# Designing a minibinder against a GFA family protein

The target is a GFA family protein from Gammaproteobacteria, and the sequence used may represent a single domain. The binder is a helical miniprotein of 82 residues.

Target sequence: MSSKYGGCACGSVRYKVSGNPLSVHACHCTDCQTLSGSAFGLSMLLNAADIELTRGEPGINDFTASRDRMLRHYCPDCGVALWFSSPGDSSIVAVKPGTLDDTSSLRPIAHMWVRSAQPWLQLGDDVPVFQEQPTLAELLELAKKAGFG

Starting binder sequence: MSRKERAIARVRERMAELGLEDLVEAIEERLLASPDYSDEDYDRMIDSYEEFYREYREYRRENGEPDLSPEELLVLFSMRFF

Modelled complex:
Amino acid sequence: MSSKYGGCACGSVRYKVSGNPLSVHACHCTDCQTLSGSAFGLSMLLNAADIELTRGEPGINDFTASRDRMLRHYCPDCGVALWFSSPGDSSIVAVKPGTLDDTSSLRPIAHMWVRSAQPWLQLGDDVPVFQEQPTLAELLELAKKAGFG
Amino acid sequence: MSRKERAIARVRERMAELGLEDLVEAIEERLLASPDYSDEDYDRMIDSYEEFYREYREYRRENGEPDLSPEELLVLFSMRFF
């Protein structure tokens, strides 16, 4: 099992990821568009114990977007978001996987909130697509296909 | 009793009402590892857990129990936040 490394754009904050991610998914909701400044947000879920700093320290924005309170861990020098965490669940973090040094094997297992996706996107048909948040039944089926269950 | 201790007690009560006591330990472990939050944040979080696990109870009743650990089920819950 090889470690992955990543960091912000300016090099002030760097991190190391050990182990395998729990999941990777794309969210097309309008909050994720705003937070990423892009068409959607990718989230790579990890146990918090699997990420460690190798340089610098992130700042933390504690804020509420729509209905969710979030902790955004970012580089204070260049502003890049590195990972998010959620109130009451600090054992799981959502890394922004575009901050990894090597993104060549990155593949989401699902696209969520596609009803608000930017209309120019052409999503492939080999990955499940959900109009909003998947139902529990849909999540359970996704877990079977992804093989983490 | 601290805010966190009250939240854990409420989760235990809510899960017992759903007949899902076997899943409480995983949620408690996450809460114990987290920082302290306001009462309002805990209320939102507990409501989110209850909503998800009420849905899970309905799924189990209709489809049987899936082959997932309590920890794996919490990953699915976490996907709703991120």

The site on the target combines strand residues such as L45, R69 and F84, a loop running from S86 to S91, and a helical stretch from L136 to K144. All structures and binding effects described here come from computation, not experiment.

Each mutant is compared with the parent sequence, the best design up to that point, and replaces it only if predicted to be better. Edited positions always belong to the binder. The starting binder cannot be placed reliably on the target, so its residues have no assignable contacts.

## Mutant 1: S34L

S34L replaces a small, polar loop residue with a hydrophobic one. The interaction with the target is predicted to suffer. The binder's position remains uncertain, so no contact explains the decline.

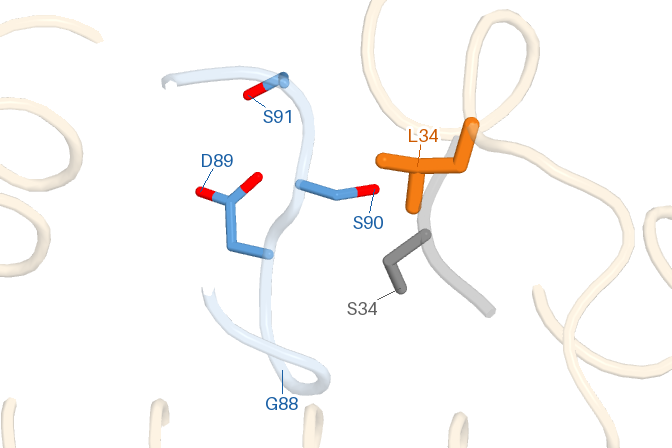
S34L near target G88, D89, S90 and S91, with the old side chain gray, the new one orange and target residues blue. Dashes in these pictures mark polar contacts in a single prediction; some don't hold up in repeat predictions, and the text doesn't count them.

## Mutant 2: F52E

F52E puts a negative charge in place of an aromatic ring in helix 3. The variant is predicted to engage the target less strongly than the parent sequence. It is also unplaced, and the loss of hydrophobic surface is only a possible cause.

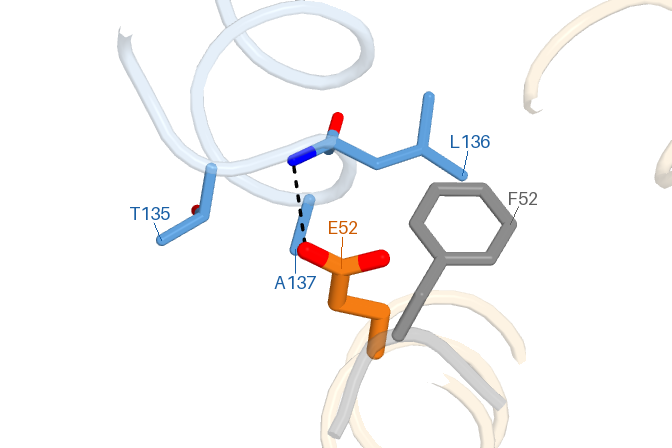
F52E near target T135, L136 and A137, with the parent superposed on the mutant.

## Mutant 3: Y37N

Y37N exchanges a loop tyrosine for a smaller amide. Predicted binding strength is about level with that of the parent sequence, which is retained. With neither model settled on the target, this says little about the ring's value.

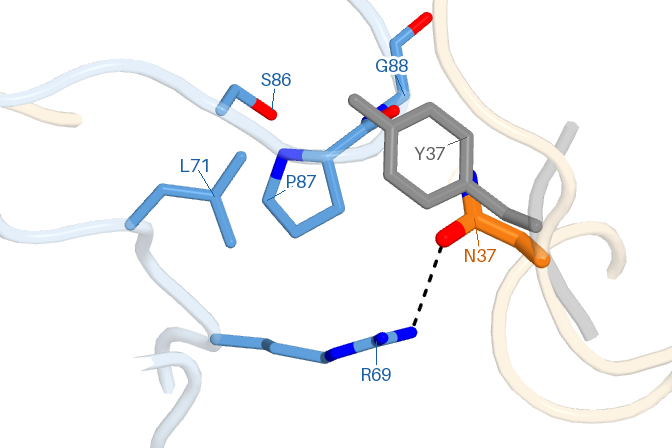
Y37N near target R69, L71, S86, P87 and G88.

## Mutant 4: Y37F+D41Q+Y59F

These edits remove hydroxyls from loop residue Y37 and helix 3 residue Y59, and neutralize D41 in the same helix. The modelled complex appears less stable than the parent's. No dependable arrangement emerges, and the three effects cannot be separated.

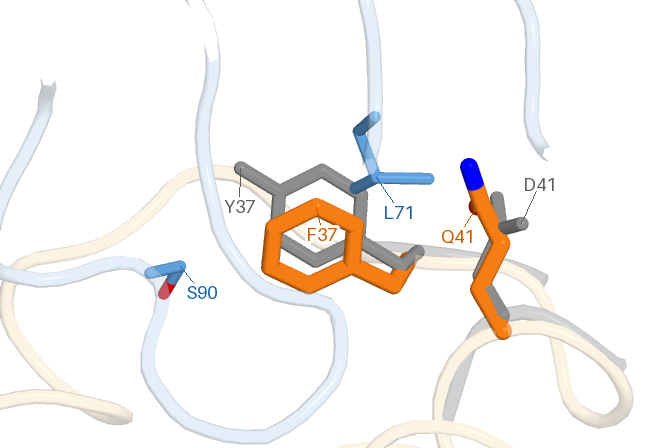
Y37F and D41Q with target L71 and S90, the parent superposed on the mutant.

## Mutant 5: F82L

F82L makes the binder's C-terminal residue aliphatic instead of aromatic. It leaves predicted binding essentially unchanged and is not adopted. The binding mode is still unresolved.

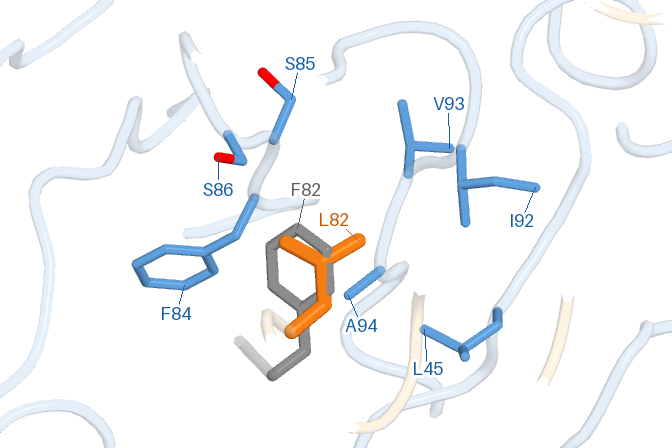
F82L among target L45, F84, S85, S86, I92 and A94.

## Mutant 6: F52W+V75Y+M79K

F52W enlarges a ring in helix 3, while V75Y and M79K add bulk and charge to helix 4. In the prediction, the combination seems to hurt. There are no trustworthy contacts to show why.

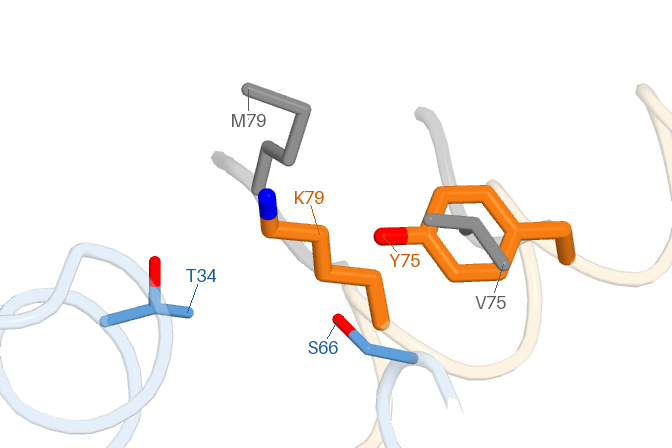
M79K and V75Y with target T34 and S66, the parent superposed on the mutant.

## Mutant 7: R30H+Y56L+E72L

R30H shortens a basic side chain in helix 2, and Y56L and E72L introduce leucines into helices 3 and 4. The computed interaction suffers. Two charges and a tyrosine ring are gone, but the unsettled model cannot tell us which matters.

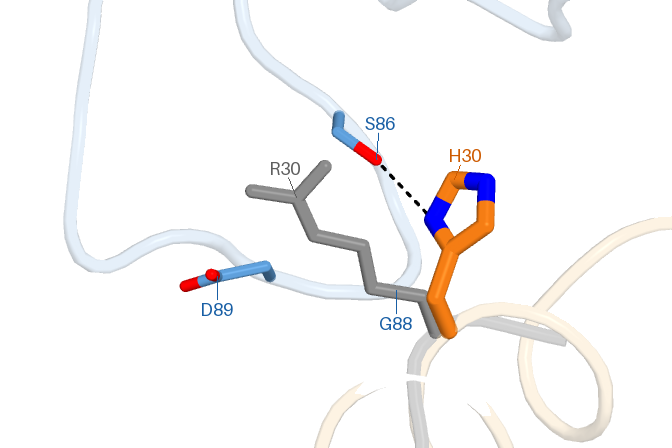
R30H near target S86, G88 and D89, with the parent superposed on the mutant.

## Mutant 8: L31Q+D41W+E55L

L31Q makes a helix 2 position polar, while D41W and E55L replace two acids in helix 3 with hydrophobic residues. This variant is expected to engage the target less strongly than the parent sequence. The added hydrophobic surface produces no defined interface.

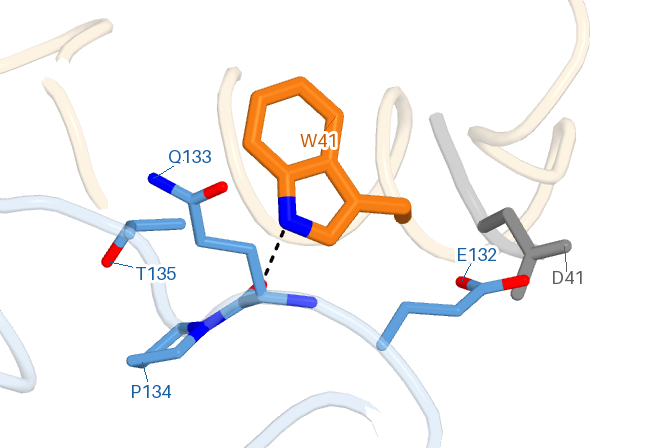
D41W near target E132, Q133, P134 and T135, with the parent superposed on the mutant.

## Mutant 9: M79N+F81R+F82W

Here M79 and F81 in helix 4 become polar, and the terminal ring grows. Predicted binding strength seems lower than for the parent sequence. The binder again lacks a reliable position, leaving the cause open.

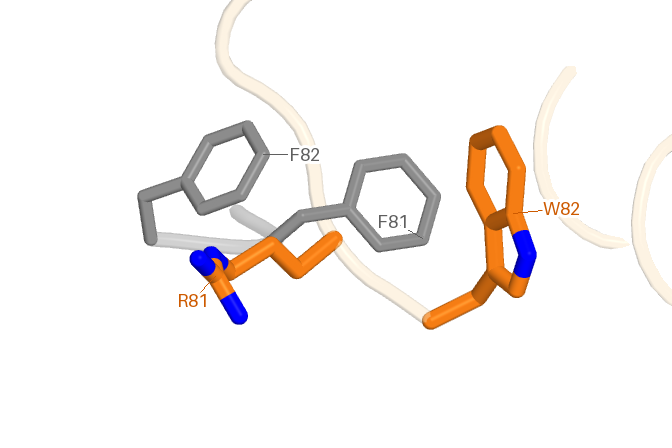
F82W and F81R, with the parent superposed on the mutant and no target residue near enough to draw.

## Mutant 10: F81K

F81K replaces a ring at the end of helix 4 with a flexible, positively charged side chain. The modelled complex appears more stable, and this mutant becomes the parent sequence.

The binder now has a well-defined position. K81 forms a salt bridge with target D68 and hydrogen bonds to target S86 and the R69 backbone. Phenylalanine can offer none of these side-chain interactions, so lysine probably helps anchor the helix at this polar patch.

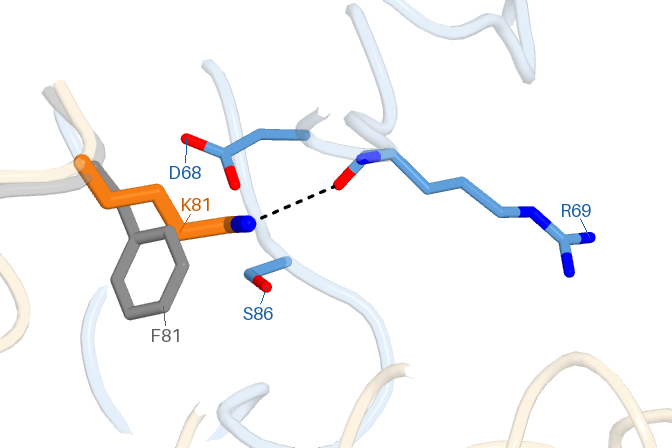
F81K beside target D68, R69 and S86.

## Mutant 11: M79L

M79, in helix 4, rests against target S23, L45, L139 and F148. Changing it to leucine weakens predicted binding, and the defined placement is lost. Both residues are hydrophobic, which suggests that shape matters: the longer, unbranched methionine may fit where leucine cannot.

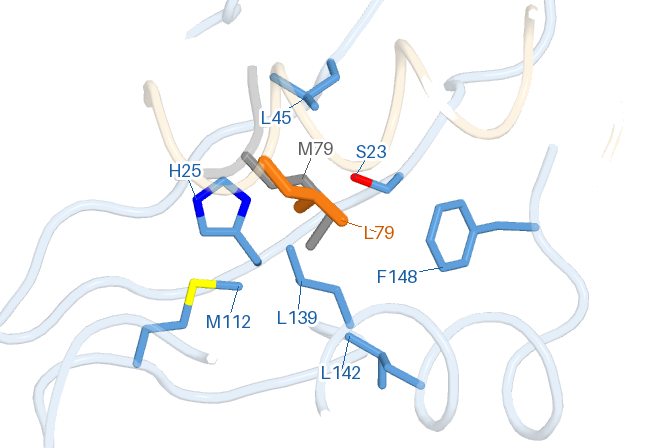
M79L among target S23, L45, L139, L142 and F148.

## Mutant 12: K81H

K81H alters the lysine that pairs with target D68 and bonds to S86 and the R69 backbone. The change seems to hurt predicted binding, and the binder's position becomes uncertain. Histidine is shorter and mostly uncharged at neutral pH, so the patch likely rewards reach and positive charge. Arginine has both, but mutant 9 tests it only alongside other edits.

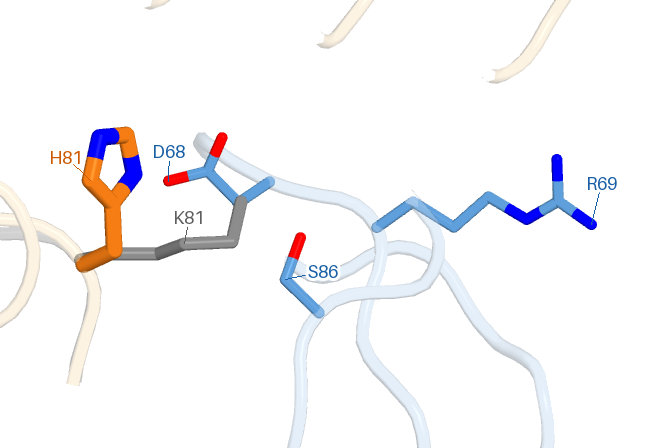
K81H beside target D68, R69 and S86.

## Mutant 13: L68I+V75T+M79E

Binder loop residue L68 touches target L140. In helix 4, V75 meets target L22, I92 and F148, and M79 lies against S23, L45, L139 and F148. With these three replaced, the predicted interaction suffers greatly.

No reliable complex remains. Burying a hydroxyl and a carboxylate against a largely hydrophobic surface is a plausible cause, although no edit is isolated.

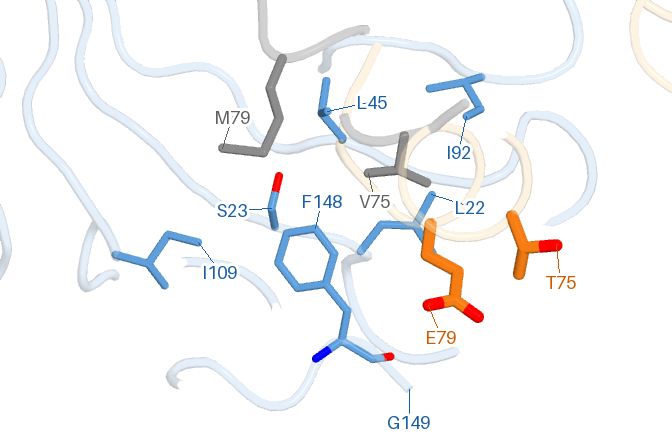
M79E and V75T near target L22, S23, L45, I92 and F148, with the mutant superposed on the parent.

## Mutant 14: A33D+V75I+R80K

The backbone of A33, in helix 2, hydrogen bonds to target S90. V75 contacts target L22, I92 and F148, and R80 lies along Q133 and L139. The variant is predicted to engage the target less strongly than the parent sequence.

Its placement is again doubtful. The new aspartate may be unwelcome near target D89, or the two conservative edits may disturb the fit of helix 4.

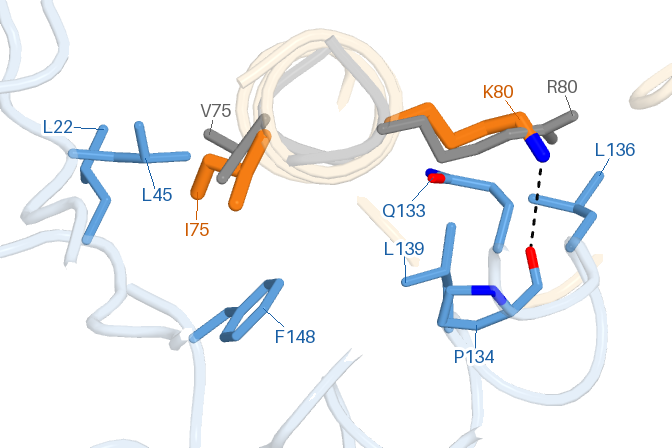
R80K and V75I near target L22, L45, Q133, L139 and F148.

## Mutant 15: S34Q

S34Q lengthens a loop residue that only grazes target G88 and S90. Predicted binding strength is higher, and the edit joins F81K in the parent sequence.

Q34 hydrogen bonds to the backbones of target G88 and S90 and to the S90 side chain. Nearby contacts shift, with binder L31 replacing R30 against target D89. Glutamine probably succeeds by combining reach with hydrogen bonding. Serine is short, and leucine, tried in the unplaced starting binder, has no polar group.

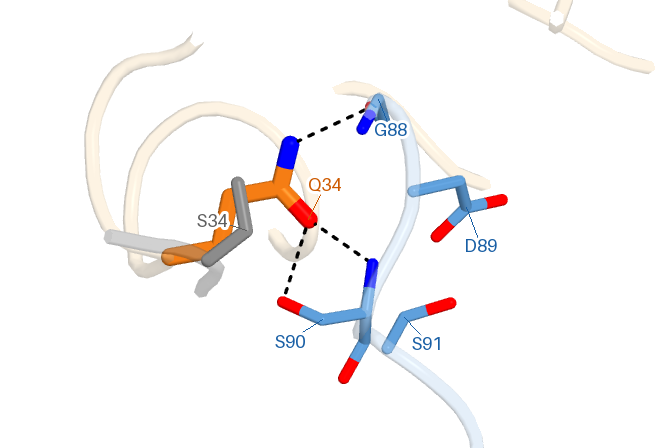
S34Q beside target G88, D89, S90 and S91, with the parent superposed on the mutant.

## Mutant 16: Y37F+F52L+F82H

Y37 touches target L71, P87 and G88 and hydrogen bonds to S90, while F52 leans on target L136. F82 sits among target L45, M70, F84, S85 and A94, its backbone bonded to S43. Carrying the three edits, the modelled complex appears far less stable.

The binder loses its defined position. Removing a hydrogen-bonding hydroxyl, shrinking F52 and placing polar histidine in a hydrophobic pocket could each contribute.

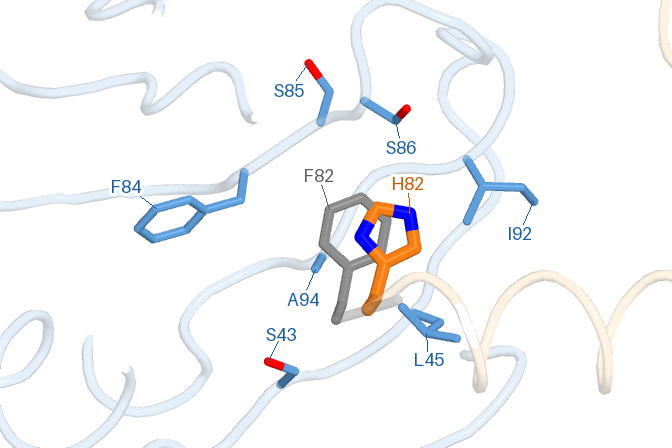
F82H among target S43, L45, F84, S85, I92 and A94.

## Mutant 17: L31V+R44Y+S78A

L31, in helix 2, touches target D89. R44, in helix 3, lies against the like-charged target R69, and S78, in helix 4, brushes L45 and I92. Together the edits leave predicted binding about unchanged, so the parent sequence stands.

Y44 contacts target R69 and P87 and hydrogen bonds to D68 and the R69 backbone. A78 settles against target I92, but V31 makes no lasting contact, and binder D41 now lies near the like-charged target D62. Gains and losses may cancel.

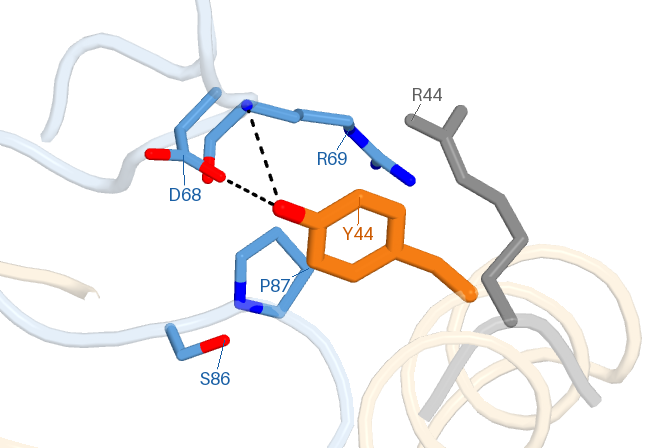
R44Y beside target D68, R69, S86 and P87.

## Mutant 18: R44Y+L68Y+L76A

R44 again starts beside target R69. L68 touches target L140, and L76, in helix 4, contacts L139, L140 and F148. The combination seems to help predicted binding greatly, and all three edits enter the parent sequence.

Y44 removes the charge repulsion, lies against target R69 and P87, and bonds to the R69 backbone. Y68 spans target L140 and K144, while A76 keeps L139 and L140 but loses F148. Elsewhere, binder R30 gains a salt bridge to target D89 and a hydrogen bond to S91, and Q34 trades its bonds to G88 and the S90 side chain for one to D89.

Less repulsion and a closer fit to the target helix may both contribute. R44Y also occurs in mutant 17 with no net gain, so it cannot be credited alone.

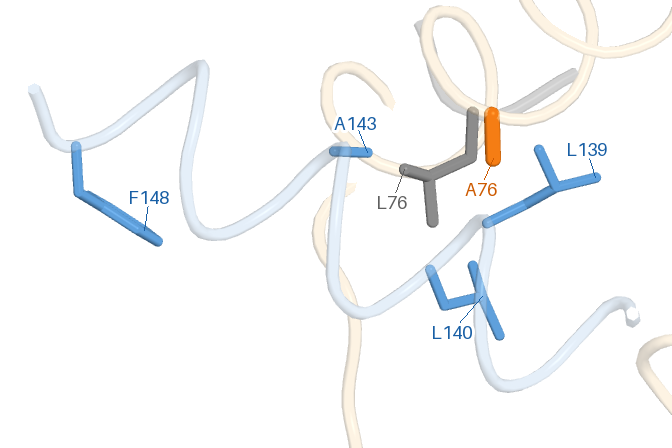
L76A near target L139, L140, A143 and F148.

## Mutant 19: Y44F+Y59R+F82L

Y44 bonds to the target R69 backbone and touches P87. Y59 covers target L136, A137 and L140, and F82 fills the pocket around L45, M70 and F84. With these edits, the predicted interaction suffers, and none is kept.

F44 retains the ring contacts but not the hydrogen bond, and R59 touches only target A137. L82 stays in the pocket, exchanging target M70 and S86 for I92 and V93. The salt bridge from binder E72 to target K144 also disappears. Reduced hydrophobic cover and lost polar bonds likely share the blame.

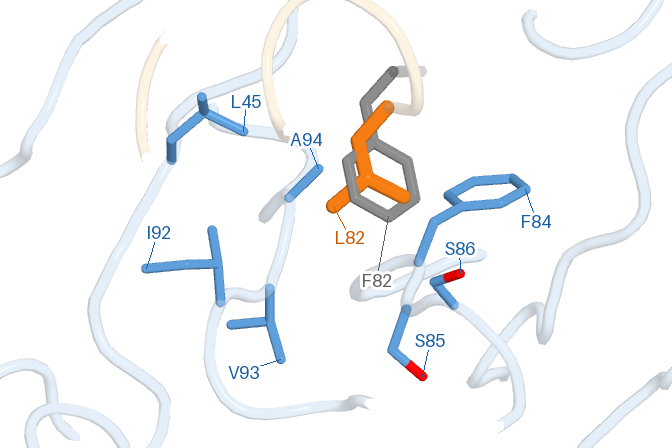
F82L among target L45, F84, S85, I92, V93 and A94.

## The best design

Mutant 18 is the best design overall, carrying S34Q+R44Y+L68Y+L76A+F81K. It is predicted to bind far better than the starting sequence, with a confidently modelled interface.

Final sequence: MSRKERAIARVRERMAELGLEDLVEAIEERLLAQPDYSDEDYDYMIDSYEEFYREYREYRRENGEPDYSPEELLVAFSMRKF

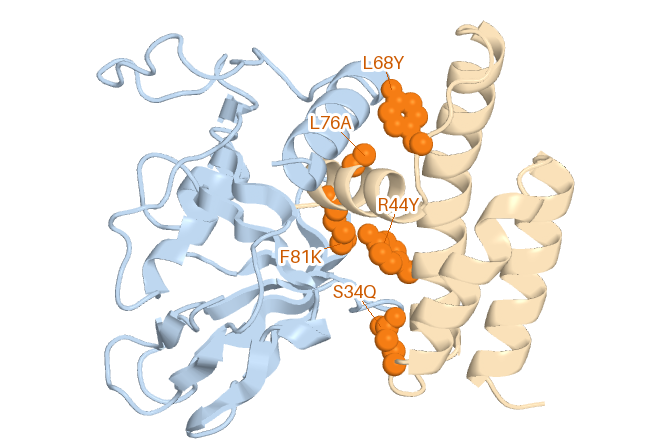
The final complex, with the target pale blue, the binder pale orange and side chains that differ from the start as orange spheres.

## What the target wants from a binder

The predictions favor a hydrophobic core built around helix 4. Binder L74, V75, A76 and M79 cover target L22, I92 and the helix from L139 to A143, with methionine preferred to leucine at 79. The terminal F82 occupies the pocket lined by target L45, M70 and F84. Aromatic residues at binder 52, 56, 59 and 68 cover target L136 and L140, although their individual shares are uncertain.

Around this core, the predictions favor long polar side chains, with the clearest evidence for lysine at 81 and glutamine at 34. In the final model, K81 contacts target S86 and bonds to the R69 backbone, though its earlier salt bridge to D68 is absent. Q34, R30 and Y49 bond to target D89, Y44 bonds to the R69 backbone, and D41 and E72 pair with target R69 and K144.

The models suggest avoiding polar or charged replacements at binder 75 and 79, a short or nonpolar side chain at 34 or 81, and positive charge at 44 beside target R69. Even a conservative edit such as M79L can undo the predicted fit.